# Side-chain replacements in a minibinder against RsmD

The starting design was a 92-residue minibinder with three helices and a long loop, all resting against the 16S rRNA (guanine(966)-N(2))-methyltransferase RsmD from Bradymonadales. The structures and binding effects described here were all computed, not measured.

Target sequence: MRIIAGRAGGRSLASPETREIRPTPDRVREALFSILGDIHDAVVVDGFSGTGALGCEALSRGAKVCYFIERREEALELIDENLERIDARDQGIVLRGDFTKQLVMIDEDPDLWLLDPPYHKGLGQKALEEMVGAPCVSDQALVVLEQDLGEDVPEVDGFELEDTREYGRTRVSFFRRVVQQ

Starting binder: IDFDEVVDRLLDKEPLTSEEFEAYVEEMRRRGAVLIARNARWRREHAEERREARERGAARGERGLGPRVRDLTPEEMEARLEERIEFYRQQQ

Predicted complex (target, then binder):
Amino acid sequence: MRIIAGRAGGRSLASPETREIRPTPDRVREALFSILGDIHDAVVVDGFSGTGALGCEALSRGAKVCYFIERREEALELIDENLERIDARDQGIVLRGDFTKQLVMIDEDPDLWLLDPPYHKGLGQKALEEMVGAPCVSDQALVVLEQDLGEDVPEVDGFELEDTREYGRTRVSFFRRVVQQ
Amino acid sequence: IDFDEVVDRLLDKEPLTSEEFEAYVEEMRRRGAVLIARNARWRREHAEERREARERGAARGERGLGPRVRDLTPEEMEARLEERIEFYRQQQ
Repeated sequence: MRIIAGRAGGRSLASPETREIRPTPDRVREALFSILGDIHDAVVVDGFSGTGALGCEALSRGAKVCYFIERREEALELIDENLERIDARDQGIVLRGDFTKQLVMIDEDPDLWLLDPPYHKGLGQKALEEMVGAPCVSDQALVVLEQDLGEDVPEVDGFELEDTREYGRTRVSFFRRVVQQ
Repeated sequence: IDFDEVVDRLLDKEPLTSEEFEAYVEEMRRRGAVLIARNARWRREHAEERREARERGAARGERGLGPRVRDLTPEEMEARLEERIEFYRQQQ
């Protein structure tokens, strides 16, 4: 597993020793960031970070800062190591705990939310539902959700589904926060 | 003060003591000050790259599904922080 593009392109990332931490394949990550385009200066959340590969790729491609939300100790250690490998320790903010719990602790307005929750537990739907009620989720924020194809695409009042893409058995859905005045 | 419990109560919209809520506010303001300083440093250290990126965006127009990057000033960041604090205060 490696960083694909940006200032840290080609650097290897630490691999998990267990199957409980499931990194996004390099090919899927490349396709995702190609669709996202220019992310310079973006405030990014890697909401179910695992190894932190998504957030680290964003930082390499010019994101200003990335919040990494993760509760598992092995994953937190991988995130710390991977931030060190890409020389981005000062651009990563690690929030230890469950995704929804950390929404009360985010003190910026993230531009891009990268969510790769565990499959088949309804966590994608729940995450978007909690995000609608969170003040850190501003109008026009972009949310990228990874799911297994066997899961339903979330439907949440306050988010507009703009696109979906499929890569093998992975669906990537793009949601825009729409705040009514 | 068990800060994890404070956060759990805020998430569940349960009341906090005045001391617990003040602890939350103090921590959020401390973190906010750190973030404002980081943002100011980023702006100084990447000023040319930021200018070039804005010029590329203006010349090409918006394409695809990319995020809408905000460029908040320190004053706007402080105002947003205080709005978030007030949001949670009104839940009490």

The binder's first helix and the start of its second gathered around target Val104 and Met105. The second helix continued past target Asp107, Lys64 and Asp41. The loop lay across target Ile35, Leu142 and Asp111, and the third helix returned over target Asp109 and Pro135. Each step was compared with the best design so far, the incumbent.

## 1. Arg56Lys, Leu81Phe, Tyr88Glu

Binder Arg56 grazed target Asp38 and His40, Leu81 grazed target Asp107, and Tyr88 rested on target Val104 and Pro135. The predicted effect was a large impairment, and the starting design stayed.

The variant could not be placed reliably on the target. A carboxylate would plausibly suit the nonpolar patch under position 88 poorly, but that replacement was not isolated.

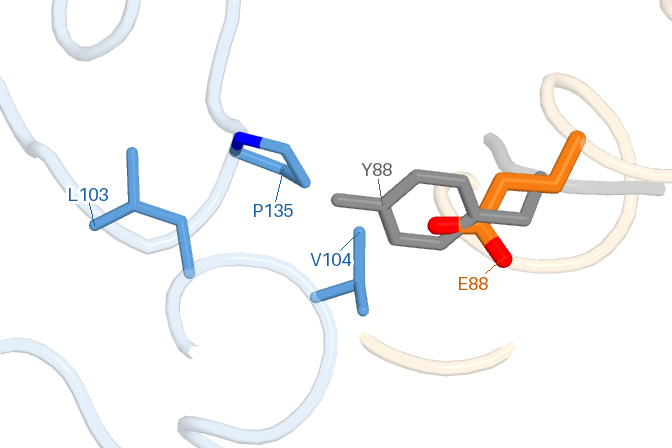
Tyr88Glu, overlaid on the earlier pose, with the old side chain gray, the new one orange, and target Leu103, Val104 and Pro135 blue. These views use one predicted model apiece and draw its polar contacts as dashes; the text goes by what most predictions agree on, which may be fewer bonds.

## 2. Tyr24Met

Binder Tyr24 hydrogen-bonded to the backbone of target Val104. If tested, the variant was expected to come out ahead, and it became the incumbent.

Met24 made no persistent contact, and binder Met28 lost its packing. However, binder Arg31 gained a salt bridge to target Asp107, and Arg38 reached the backbone of target Asp90, so the benefit may have been indirect.

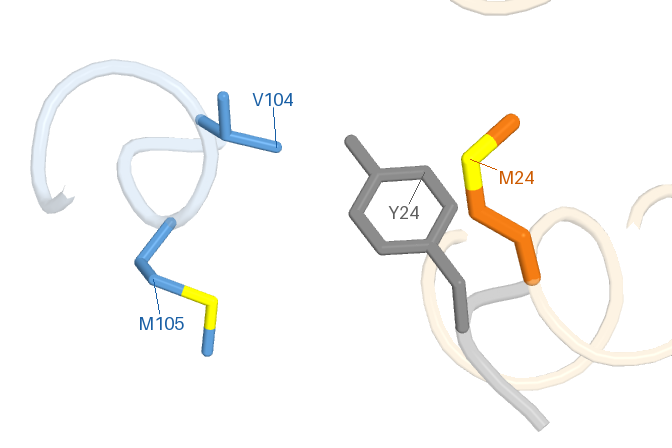
Tyr24Met beside target Val104 and Met105.

## 3. Leu11Ala, Leu72Tyr

Binder Leu11 lay against target Thr100 and Lys101, while Leu72 brushed target Asp109. The pair strengthened predicted binding and was carried forward.

Ala11 still touched target Lys101, whose salt bridge passed from binder Asp8 to Asp12. Tyr72 packed against target Asp109 and gave it a hydrogen bond, which a leucine side chain cannot do. Either site could have supplied the gain.

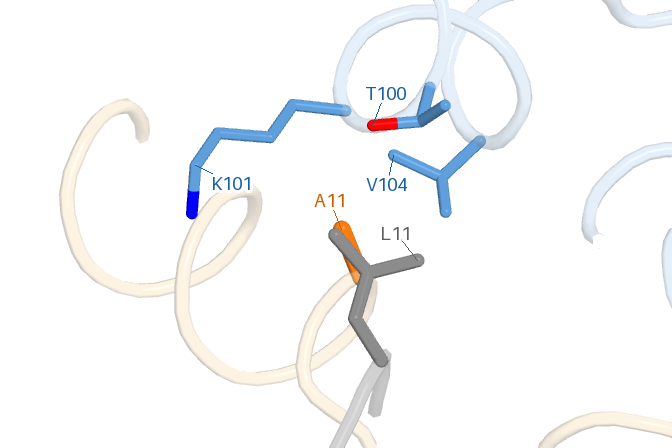
Leu11Ala with target Thr100, Lys101 and Val104.

## 4. Arg38Phe, Glu49Ser, Phe87Tyr

Binder Arg38 lightly touched target Asp90 and Ile93, Glu49 had no regular partner, and Phe87 covered target Pro135. The prediction was a probable wash, so the incumbent stood.

Phe38 settled against target Lys64 and Val65, and Tyr87 bonded to the backbone of target Gly133. Binder Arg80 lost its bond to target Ser138, perhaps offsetting these additions.

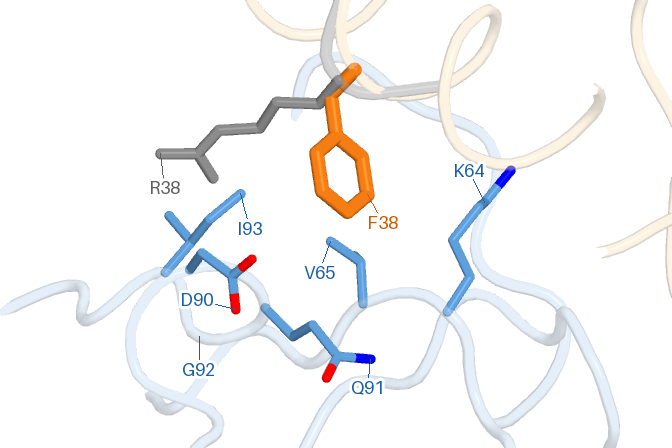
Arg38Phe near target Lys64, Val65, Asp90 and Ile93.

## 5. Arg50Asn

Binder Arg50 formed a salt bridge with target Asp41. The variant was expected to test level with the incumbent and was not kept.

The shorter, neutral Asn50 scarcely reached that aspartate, while binder Glu62 picked up target Ile35 and Arg165. Either the bridge was worth little or the new contacts compensated.

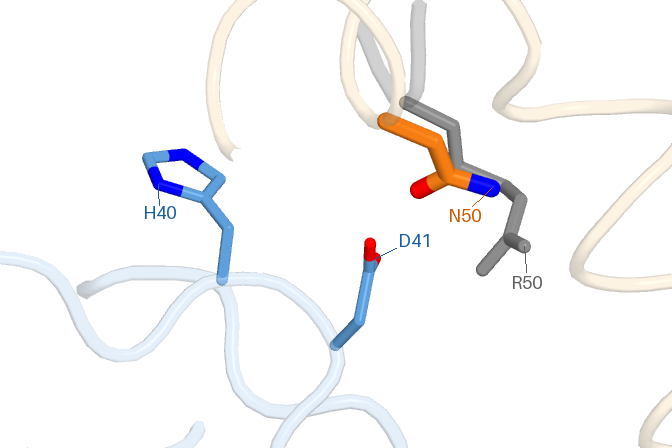
Arg50Asn beside target His40 and Asp41.

## 6. Met24Tyr, Leu35Asn, Gly57Arg

Binder Met24 only skimmed target Val104, Leu35 lay on target Asp107 and Glu108, and Gly57 had no stable contact. Together the replacements strengthened modelled binding, giving a new incumbent.

Tyr24 regained its backbone bond and packed against target Val104 and Met105. Asn35 hydrogen-bonded to target Tyr67 and Asp107, and Arg57 formed salt bridges with target Asp38 and Asp41. Both put polar groups against acidic surface. Since removing Tyr24 had helped earlier, these two seemed the likelier contributors, though neither was tried alone.

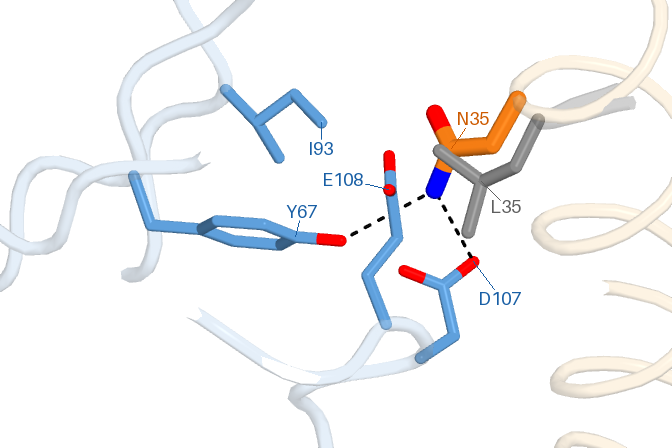
Leu35Asn among target Tyr67, Ile93, Asp107 and Glu108.

## 7. Arg31Leu, Arg70Gln

Binder Arg31 leaned on target Met105. Arg70 paired with target Asp111 and bonded to the target backbone at Pro110, Ser138 and Asp139. The computed result was a probable wash, and neither replacement was retained.

Leu31 made only glancing contact. Gln70 kept its main-chain bond to target Asp111 and bonded to target Ser138, suggesting that the charge here was dispensable.

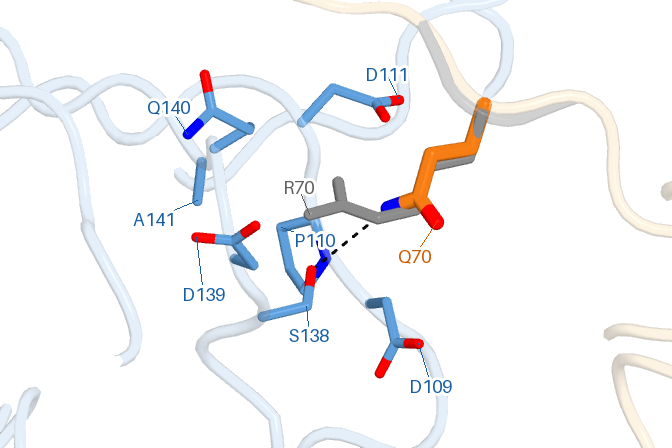
Arg70Gln with target Asp109, Asp111, Ser138 and Asp139.

## 8. Val7Tyr, Trp42Ala, Tyr88Leu

Binder Val7 touched target Met105, and Tyr88 spanned target Val104 and Pro135. Trp42 covered target Gly62, Ala63 and Lys64 while bonding to target Asp41. In a test, this variant was expected to fall far behind the incumbent, and it was dropped.

Tyr7 still met target Met105, but Ala42 held nothing and Leu88 reached only target Val104. Binder Phe3 and Leu10 also lost their packing. Removing two broad rings was a plausible cause, as was crowding by Tyr7.

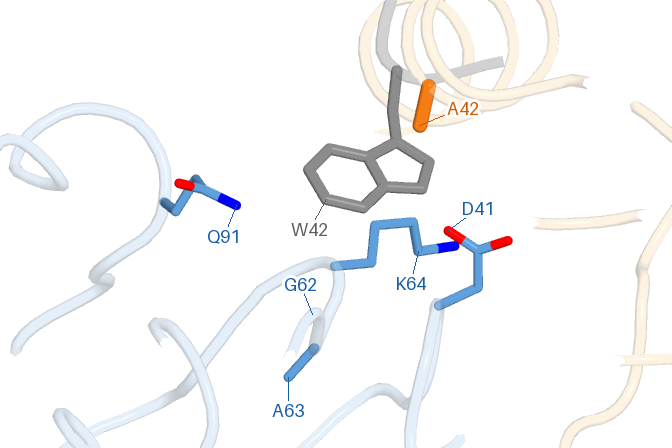
Trp42Ala facing target Asp41, Gly62, Ala63 and Lys64.

## 9. Tyr24Val, Trp42His, Arg70Val

Binder Tyr24 engaged target Val104 and Met105, Trp42 stretched from target Asp41 to Lys64, and Arg70 held the target loops around Asp111 and Ser138. The replacements weakened predicted binding and were discarded.

Val24 lost contact, and Val70 kept only the main-chain bond. His42 preserved the bond to target Asp41 and touched target Lys64, but left Gly62 and Ala63 uncovered. The cost may have been shared among these smaller side chains.

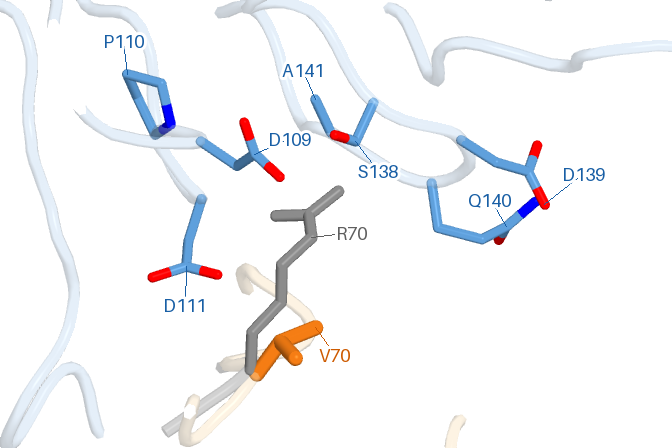
Arg70Val near target Asp109, Asp111 and Ser138.

## 10. Leu65Ile, Arg68Met

Binder Leu65 nestled against target Ile35, Asp163 and Phe174. Arg68 bonded to target Gln140, close to the like charge of target Arg176. The prediction was little change, and the incumbent remained.

Ile65 kept the same partners, while Met68 touched target Gln140 without a hydrogen bond. Relief of repulsion may have balanced that loss.

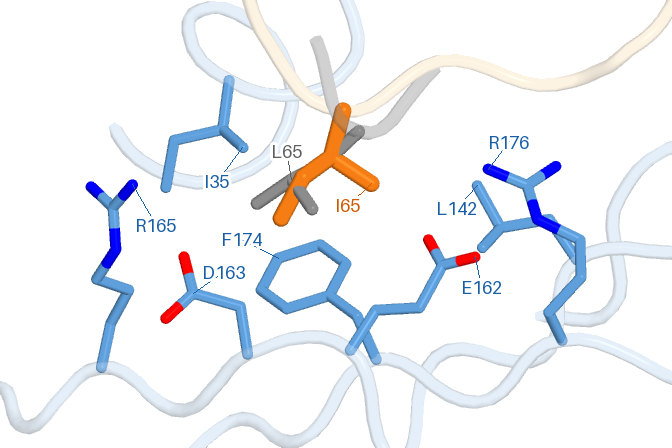
Leu65Ile against target Ile35, Asp163 and Phe174.

## 11. Leu10Phe, Tyr24Arg, Met28Tyr

Binder Leu10, Tyr24 and Met28 together enclosed target Val104 and Met105, with Met28 extending to target Asp107. If tested, the variant was expected to finish far behind, so it was set aside.

Phe10 stayed on target Val104, Arg24 found no lasting partner, and Tyr28 shifted to target Ile106 and Asp107. Target Met105 lost its cover from binder positions 3, 24 and 28, which probably undermined this hydrophobic cluster.

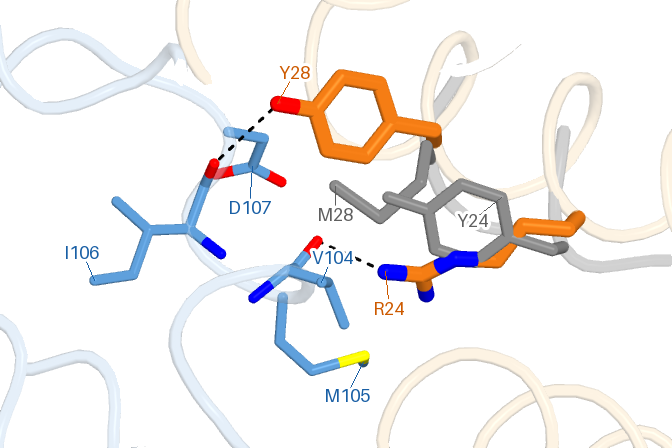
Met28Tyr and Tyr24Arg along target Val104, Met105, Ile106 and Asp107.

## 12. Val69Leu, Arg70His, Phe87Leu

Binder Val69 sat on target Asp41 and Ala42, Arg70 paired with target Asp111, and Phe87 lay over target Pro135. The replacements left modelled binding about as it was and were not adopted.

Both leucines preserved the earlier packing, with Leu69 also reaching target Asp111. His70 hydrogen-bonded to target Asp109 and Asp111. Each apparently did enough of its predecessor's job.

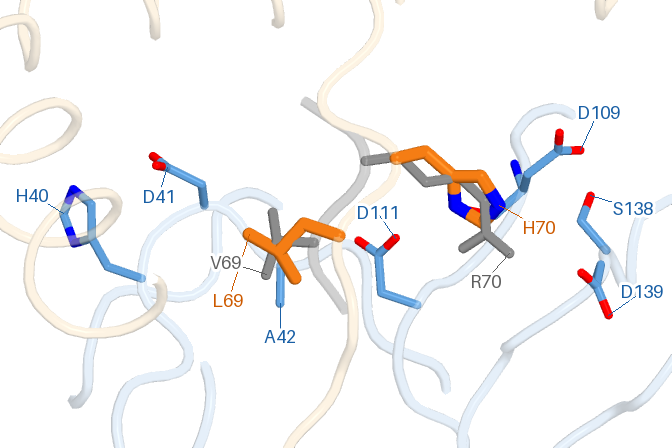
Arg70His and Val69Leu with target Asp41, Ala42, Asp109 and Asp111.

## 13. Phe87Tyr

Binder Phe87 contacted target Pro135. On its own, this replacement was a predicted wash, and phenylalanine stayed.

Tyr87 kept the proline contact and again bonded to the backbone of target Gly133. Such a bond may gain little when water can already satisfy both partners.

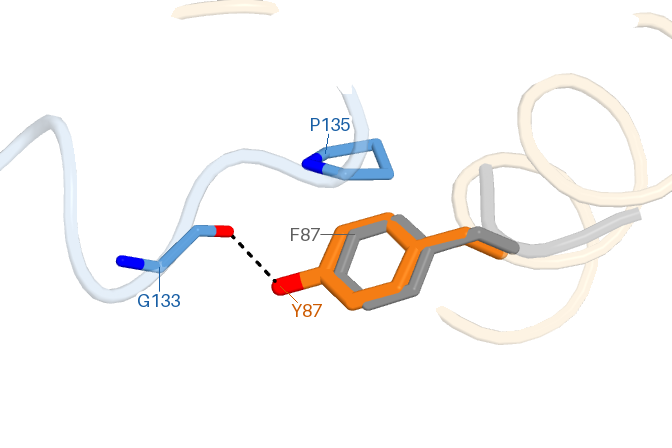
Phe87Tyr beside target Gly133 and Pro135.

## 14. Leu65Pro

Binder Leu65 packed against target Ile35, Asp163 and Phe174. The variant was expected to come out level with the incumbent, which was retained.

Pro65 touched only target Ile35. The lost packing may have mattered little, or proline may have compensated by stiffening the loop.

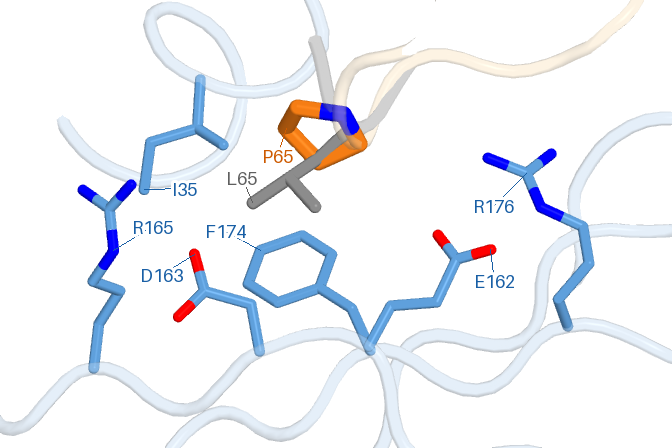
Leu65Pro near target Ile35, Asp163 and Phe174.

## 15. Arg70Lys, Phe87Ala

Binder Arg70 bridged to target Asp111 and bonded to nearby backbone, while Phe87 rested on target Pro135. The pair left predicted binding essentially unchanged and was not carried forward.

Lys70 conserved both the salt bridge and the main-chain bond. Even Ala87 still touched the proline, suggesting that a ring was unnecessary there.

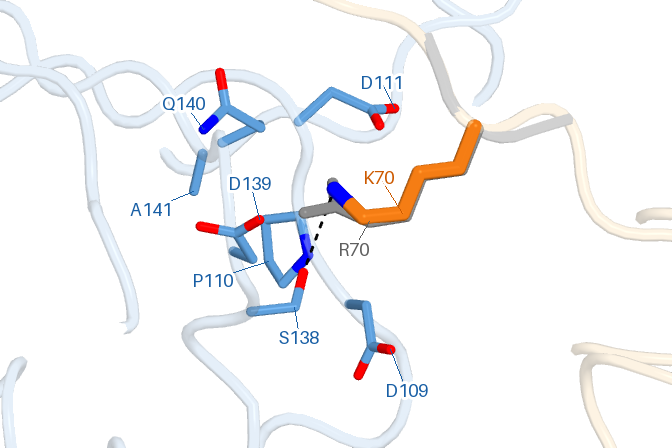
Arg70Lys with target Asp109, Asp111 and Ser138.

## The resulting design and the target's preferences

The best design was the one from step 6, predicted to bind far better than the start. It carried Leu11Ala, Leu35Asn, Gly57Arg and Leu72Tyr, with position 24 back at tyrosine.

Final binder: IDFDEVVDRLADKEPLTSEEFEAYVEEMRRRGAVNIARNARWRREHAEERREARERRAARGERGLGPRVRDYTPEEMEARLEERIEFYRQQQ

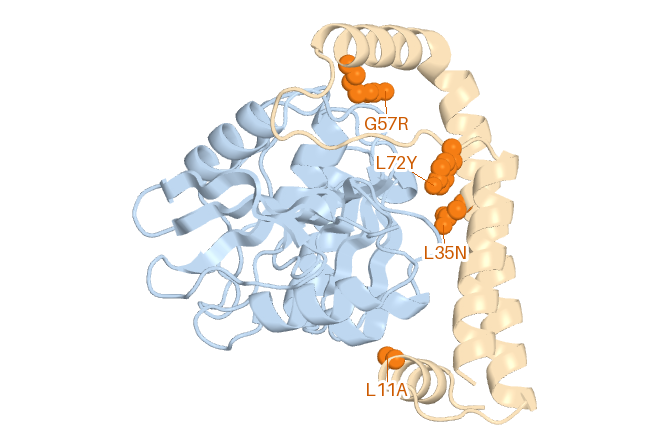
The final complex, with the target pale blue, the binder pale orange, and side chains that differ from the start as orange spheres.

The predictions favored a nonpolar cover over target Val104, Met105 and Pro135, supplied by binder Phe3, Val7, Leu10, Met28 and Tyr88, along with the broad ring of Trp42 across target Gly62 to Lys64. Binder position 24 accepted methionine or tyrosine, with methionine ahead in the only direct comparison. Along the target's acidic loops, the favored designs offered hydrogen-bond donors and positive charge through binder Asn35, Arg57 and Tyr72, although each arrived with other replacements. Binder Pro67, Arg80 and Arg84 also sat in the interface but were never varied.

Binder positions 65, 68, 69 and 87 appeared tolerant. Position 70 accepted glutamine, histidine or lysine, all keeping the main-chain bond to target Asp111. The predictions argued against combinations that shrank Trp42, removed the ring of Tyr88, or brought charge and extra bulk into the cluster around target Met105. An added hydrogen bond did not by itself ensure a predicted gain.